Mutating a minibinder against an EthD family reductase

The target is an EthD family reductase from Actinomycetes.

Target sequence: MSVSFFAIYRVPEDKAAFDKSYFEQHVPIVAKWPGIVETRIHKVTQPLGGSPELHVITEIVFASKEDAMAALGSEPGKESAQDLASWGGDKFITLMLAEPVEL

Starting binder sequence: LREEVRRYLRELARLKREYLRNGRRDRAEYRRRVNRVFDALLEFLQENGYGFLSLKGIVALFDFYEYLVSDDVKDYTEDDLEDIIDAIFN

The predicted pose of the binder on its target:
């Protein structure tokens, strides 16, 4: 069963600074994670309602939950966590593993 | 909560030691047992208000998971397990 890792970020105080660190520094590190099937990153351009207000939605697809958990524990996974903390992105993040629901 | 988490971590470490002691026989069965206990640990944390692990807790916990499913022979001592617990709760 495929599993997606989601990293969802609330709106930071400084979007430009966040985007620079996230896209120029963080994303290249995440790209090194083992077992990635697909990566999808969305910037919220038009909020439509609800709270909290969100800025970035990242999905990384894995072939299994086990692959996702092993990637999180890998050296690039740990480097990603260290990077996020180094510029404060960890203050805005919500993380989860999710399975697709067949409709 | 710490004692329950310690019990889960000890069981996982025990499974690894038995797997290594038995010459890595039945790797698939070992991994099924590890995943069952690890999933139960994650569920326990969620049910008790720790469904959102800190980044430090995530790193420590999933670093241990990677060790469990890898071929690494390093033994996790009680002090190593306490470090994981501290990362989850501190």
């Amino acid at each position: 069963m495929s599993v997606s890792f989601f990293a969802i970020y609330r709106v930071p105080e400084d979007k430009a600074a966040f985007d620079k660190s996230y896209f120029e520094q963080h994303v290249p590190i995440v790209a090194k994670w083992p077992g990635i099937v697909e990566t999808r990153i969305h910037k919220v351009t038009q909020p439509l309602g609800g709270s909290p207000e969100l800025h970035v939605i990242t999905e990384i697809v894995f072939a299994s939950k086990e692959d996702a958990m092993a990637a999180l524990g890998s050296e690039p996974g740990k480097e990603s966590a260290q990077d996020l903390a180094s510029w404060g992105g960890d203050k805005f993040i919500t993380l989860m593993l999710a399975e697709p629901v067949e409709l | 909560l710490r004692e329950e988490v310690r019990r889960y971590l000890r069981e996982l470490a025990r499974l690894k030691r038995e797997y290594l002691r038995n010459g890595r026989r039945d790797r698939a069965e070992y991994r099924r047992r590890v995943n069952r206990v690890f999933d139960a640990l994650l569920e326990f944390l969620q049910e008790n208000g720790y469904g959102f692990l800190s980044l430090k807790g995530i790193v420590a916990l999933f670093d241990f998971y990677e060790y469990l499913v890898s071929d690494d022979v390093k033994d996790y001592t009680e002090d190593d397990l306490e470090d994981i617990i501290d990362a989850i709760f501190n």

All structures and binding outcomes described here come from computation, and none has been measured.

1. The first candidate carries I58->E in helix 3 of the binder, and predicted affinity decreases. The isoleucine only grazes target L95, whereas the glutamate lies against both L72 and L95 of the target. The closer contact puts a carboxylate between leucines, which probably costs it water without supplying a polar partner. The starting sequence remains the working design.

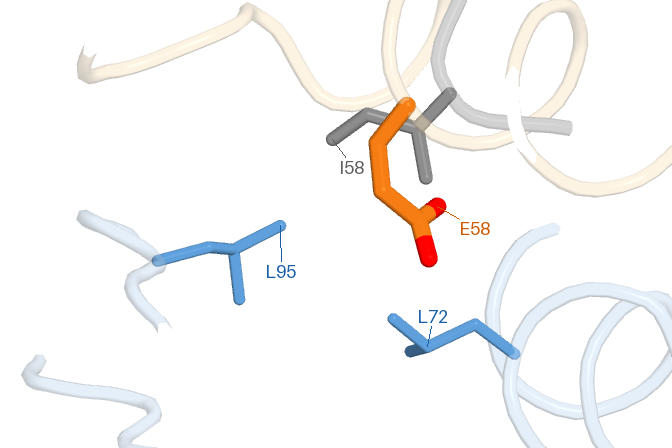
The I58->E mutation, with the old side chain in gray, the new one in orange, and target L72 and L95 in blue. The close-ups each come from a single predicted structure, whose polar contacts are dashed; the discussion ignores those that don't recur across predictions.

2. Y65->A, also in helix 3, comes out far behind in the prediction. The tyrosine rests on target M69 and A70, but with alanine the model cannot place the binder reliably, so there are no new contacts to compare. A broad aromatic ring suits such a nonpolar patch, and a methyl group is presumably too small to cover it. The working design keeps Y65.

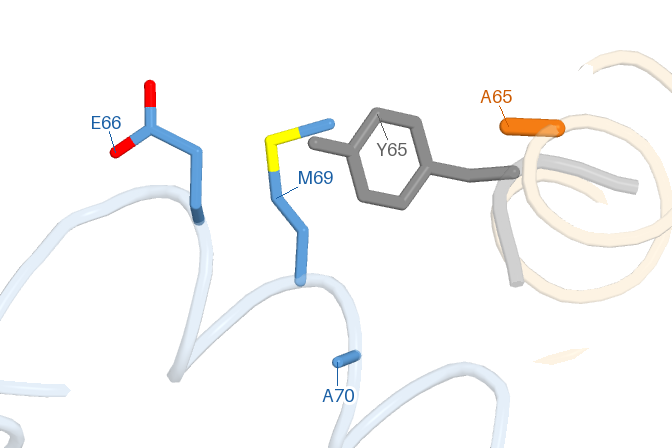
Binder Y65->A beside target E66, M69 and A70.

3. With E66->A in helix 3 of the binder, predicted affinity increases. Both the glutamate and the alanine sit against target G73, so the contact partner is unchanged. Glycine offers only backbone, with no charge to complement a carboxylate, and a small, neutral side chain plausibly fits there at less cost. This candidate becomes the working design.

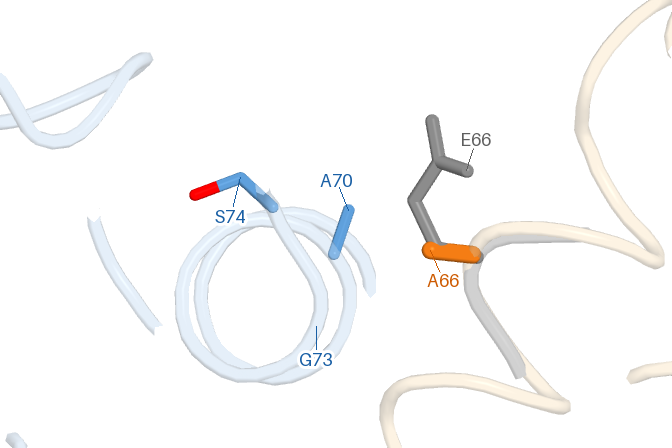
Binder E66->A beside target A70, G73 and S74.

4. D75->E, in a binder loop, leaves predicted binding about the same. Neither acid makes a lasting contact with the target. Elsewhere, binder F52 loses its contact with target T94, apparently with little consequence. The mutation is not carried forward.

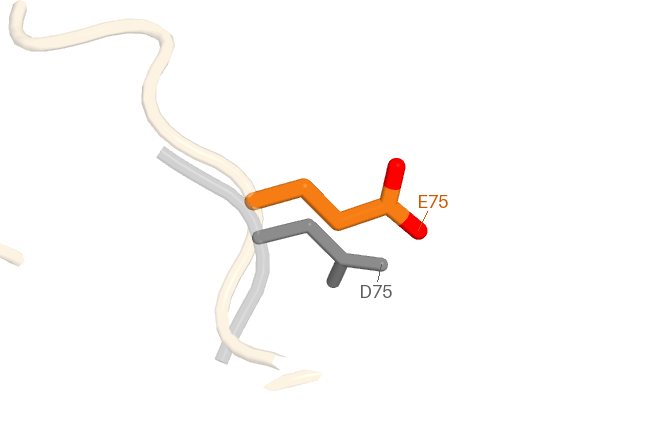
Binder D75->E, with no target residue close enough to draw.

5. For F62->I in helix 3, the predicted effect is strongly negative. The phenylalanine nestles against target M69 and L72, while the isoleucine candidate yields no trustworthy arrangement of the complex. Both side chains are hydrophobic, which suggests that this site also needs the reach or flat shape of the ring. F62 stays.

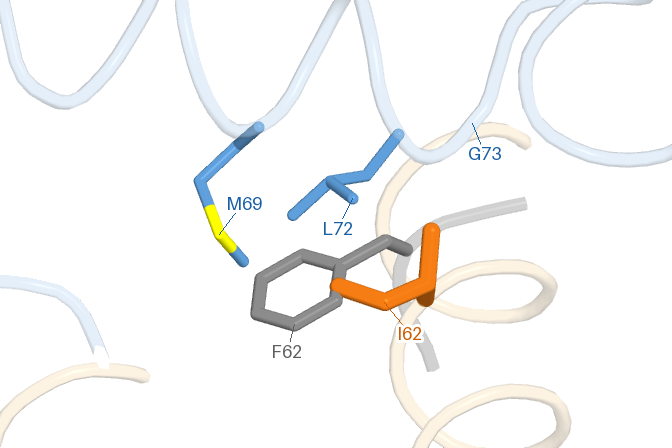
Binder F62->I beside target M69, L72 and G73.

6. R27->E in helix 2 comes out level with the working design in the prediction. The mutation reverses a charge, but neither side chain engages the target consistently, which probably explains the indifference. The working design retains R27.

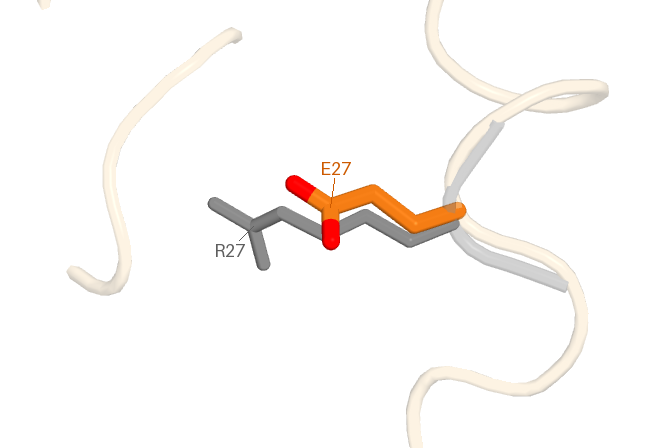
Binder R27->E, with no target residue near enough to appear.

7. The predicted effect of E43->D, also in helix 2, is neutral. The acid becomes shorter by a methylene group and has no stable partner on the target at either length. The contact between binder F52 and target T94 disappears, as in candidate 4, again at no evident cost. E43 is kept.

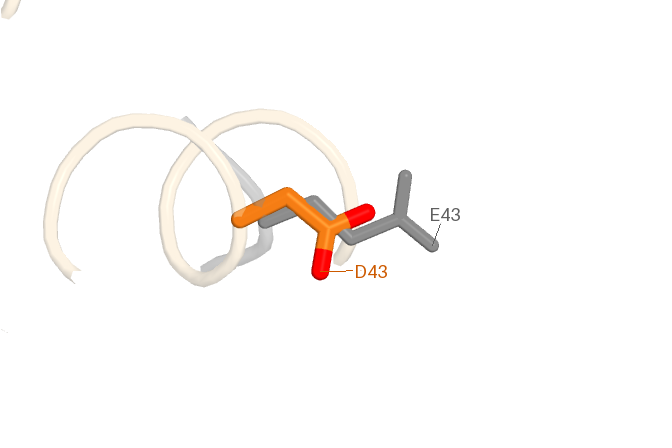
A close-up of binder E43->D, with no target residue in range.

8. F62->S in helix 3 is predicted to diminish binding sharply. Serine still meets target L72 but gives up the contact that phenylalanine makes with target M69, and binder Y65 also comes away from target A70. A small polar residue seems unable to fill this hydrophobic site, and the disturbance appears to spread to the next turn of the helix. The candidate is set aside.

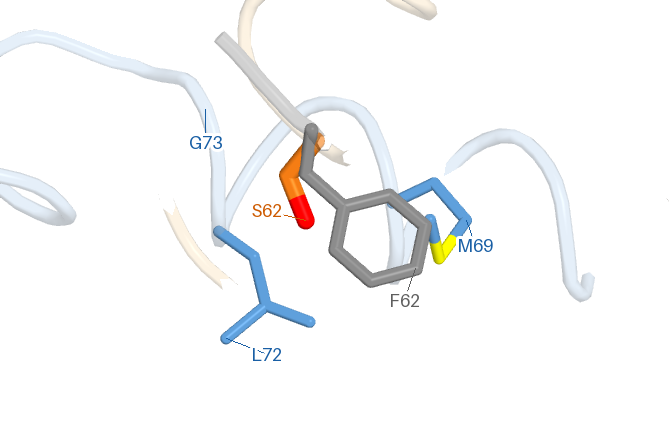
Binder F62->S with target M69, L72 and G73.

9. With L55->F in helix 3, predicted affinity decreases greatly. In the working design the leucine contacts target A81, while the phenylalanine spreads across target A81, L84, D90, I93 and L95. Meanwhile, binder N35, V59 and Y65 lose their contacts with target E66, K78 and A70, respectively. A likely reading is that the larger ring shifts the binder, gaining local packing at the expense of the rest of the interface. The working design keeps L55.

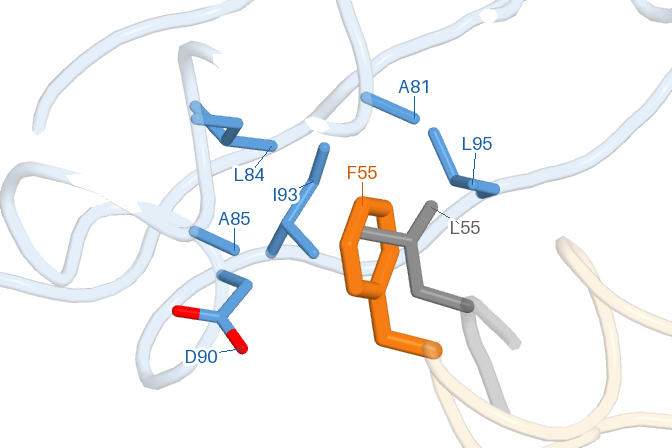
Binder L55->F among target A81, L84, A85, D90, I93 and L95.

10. D63->G in helix 3 comes out ahead in the prediction. The aspartate lies against target K78 and forms a salt bridge with it, whereas the glycine merely brushes target G73 and K78. Binder F52 also parts from target T94. These losses do not themselves explain the gain. Possibly the salt bridge fails to repay the cost of stripping water from its charges, or removing the side chain lets the helix settle more comfortably. The working design now carries E66->A + D63->G.

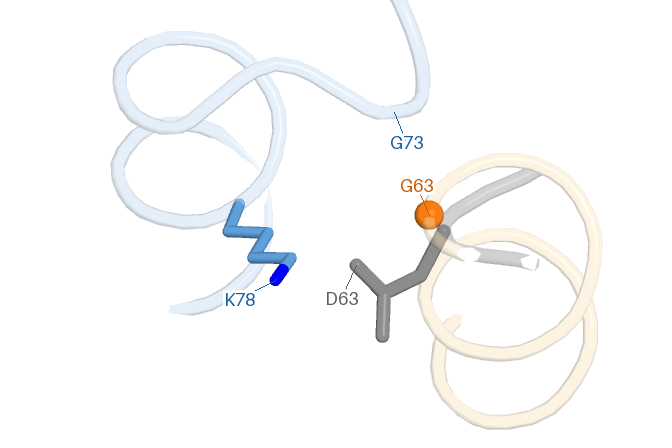
Binder D63->G beside target G73 and K78.

11. The binder loop mutation D75->E is tried on this new background, and predicted affinity is essentially unchanged. As before, neither residue holds a contact with the target, and the charge is conserved. D75 remains in the working design.

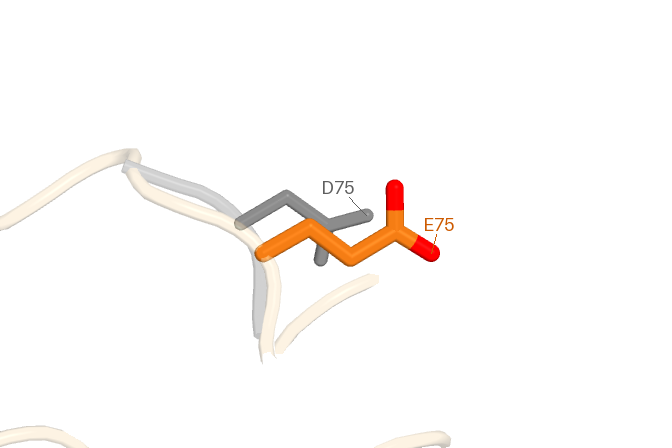
Binder D75->E, shown without target residues because none lies close enough.

12. E11->R in helix 1 makes no appreciable difference to predicted binding. Neither the glutamate nor the arginine has a regular partner on the target, so this charge reversal, like the one at binder position 27, presumably has little to act on. It is not adopted.

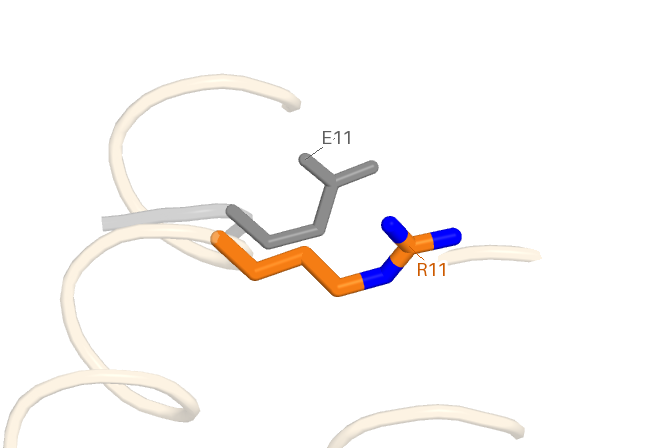
Binder E11->R, with no target residue within drawing distance.

13. For D83->E in helix 4, the predicted effect is negligible. The side chain grows slightly, keeps its negative charge and still forms no persistent contact with the target. The working design stays as it is.

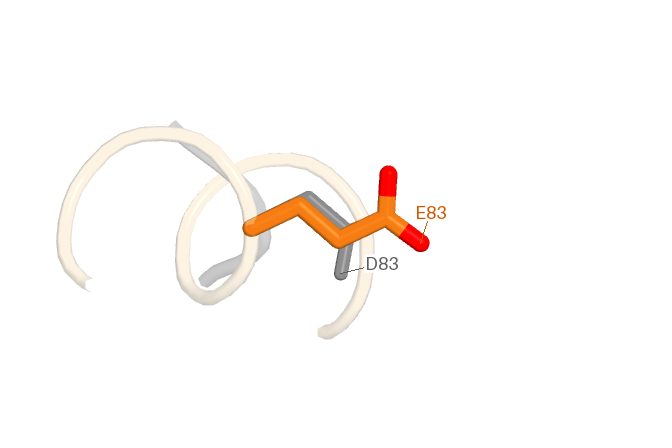
A close-up of binder D83->E, too far from the target for any of its residues to be drawn.

14. The candidate with E78->D, also in helix 4 of the binder, roughly ties with the working design in the prediction. Neither acid is in steady touch with the target, so side-chain length appears to matter little here. The binder keeps E78.

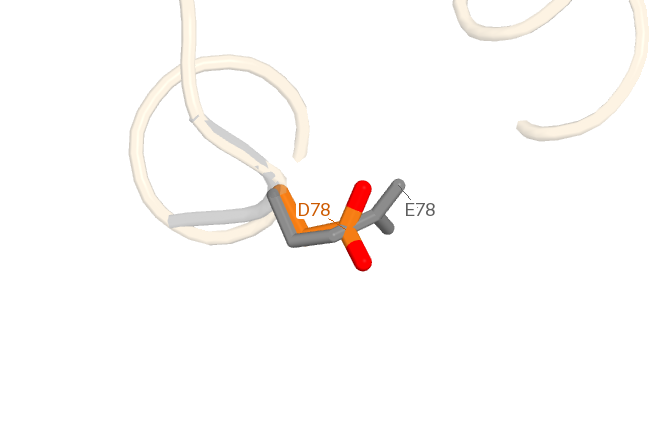
Binder E78->D, with no target residue close enough to show.

15. G63->R in helix 3 is predicted to diminish binding. Where glycine makes only light contact, arginine presses against target G73 and K78, hydrogen bonds to the backbone of target G73 and S74, and forms a salt bridge with target E75. However, it also brings its positive charge close to that of target K78, and binder Y65 loses target A70. Repulsion and crowding may outweigh the new bonds. Since aspartate and arginine both trail glycine despite their opposite charges, the sign of the charge is unlikely to be the whole explanation. G63 is retained.

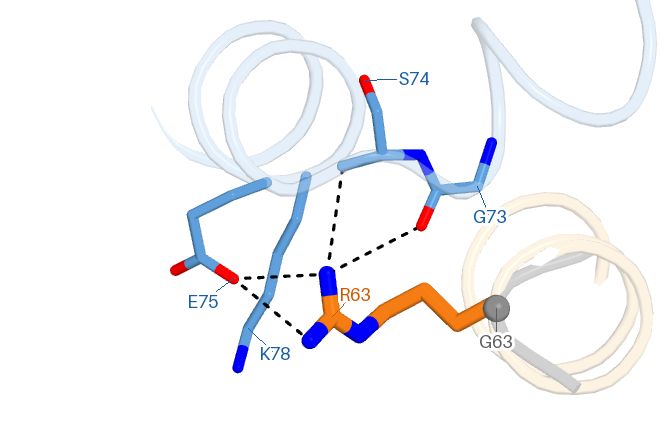
Binder G63->R beside target G73, S74, E75 and K78.

16. With F62->V in helix 3, the candidate falls far behind in the prediction. Valine contacts target L72 and G73 but misses target M69, which phenylalanine reaches, and binder Y65 again separates from target A70. Isoleucine, serine and valine all fare much worse than phenylalanine, consistent with a site that needs a side chain broad enough to span target M69 and L72. The working design keeps F62.

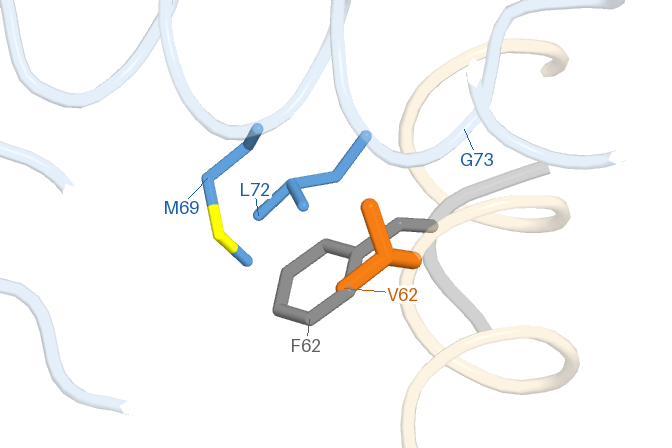
Binder F62->V next to target M69, L72 and G73.

17. V69->I in helix 3 leaves predicted affinity about where it is. Both side chains only skim target A70. The added carbon finds no new partner, as might be expected at the rim of an interface, and the mutation is not kept.

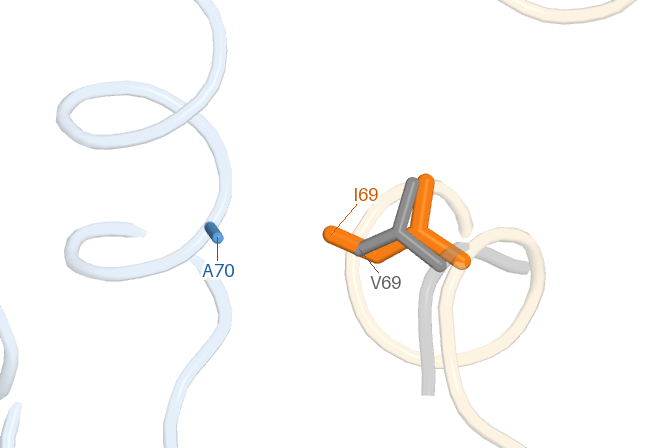
Binder V69->I beside target A70.

18. Y65->I in helix 3 has a large negative predicted effect. In the working design the tyrosine covers target E66, M69 and A70, but with isoleucine the model finds no dependable placement for the binder. Together with the alanine result, this suggests that nonpolar character alone is insufficient and that the size or shape of tyrosine matters. Neither mutation separates the role of the ring from that of its hydroxyl. Y65 stays.

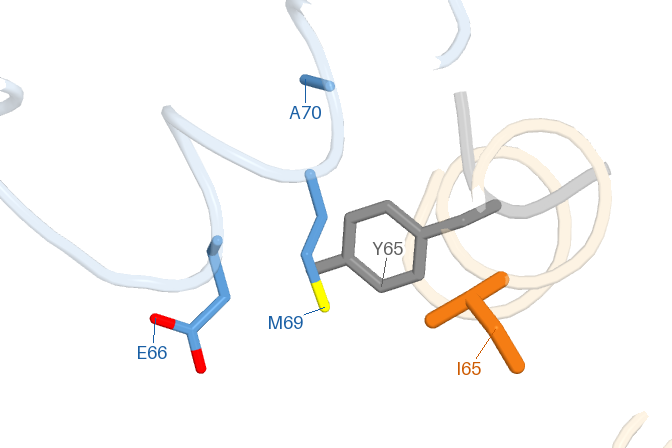
Binder Y65->I beside target E66, M69 and A70.

The best design overall is candidate 10, which carries E66->A + D63->G. It comes out far ahead of the starting binder in the prediction, and its interface is modelled with confidence.

Final binder sequence: LREEVRRYLRELARLKREYLRNGRRDRAEYRRRVNRVFDALLEFLQENGYGFLSLKGIVALFGFYAYLVSDDVKDYTEDDLEDIIDAIFN

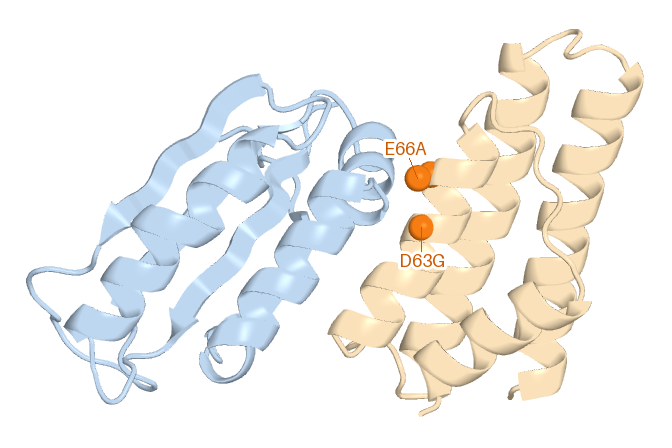
The whole final complex, with the target in pale blue, the binder in pale orange, and the side chains that differ from the start as orange spheres.

Against this target, the predictions favor a binder that presents aromatic side chains from helix 3 to the nonpolar patch around target M69. Binder F62 spans target M69 and L72, while binder Y65 covers target E66, M69 and A70. Every smaller replacement tried at either position greatly lowers predicted affinity, even when it is hydrophobic. Around this pair, binder F38 also meets target M69, binder N35 lies against target E66, binder V59 rests on target K78, and binder D39 forms a salt bridge with target K65. These surrounding positions are not mutated, so their preferences remain untested.

Next to target G73, the predictions favor small, uncharged residues: alanine at binder position 66 and glycine at binder position 63. The charged residues tried there fare worse, even when they form salt bridges. The predictions also disfavor glutamate at binder position 58, beside the target's leucines, and phenylalanine in place of leucine at binder position 55, although both add local contacts. Charge reversals and exchanges of one acid for another away from the interface make little difference. The favored design keeps F62 and Y65 seated on the target and avoids extra bulk or charge along the same face of their helix.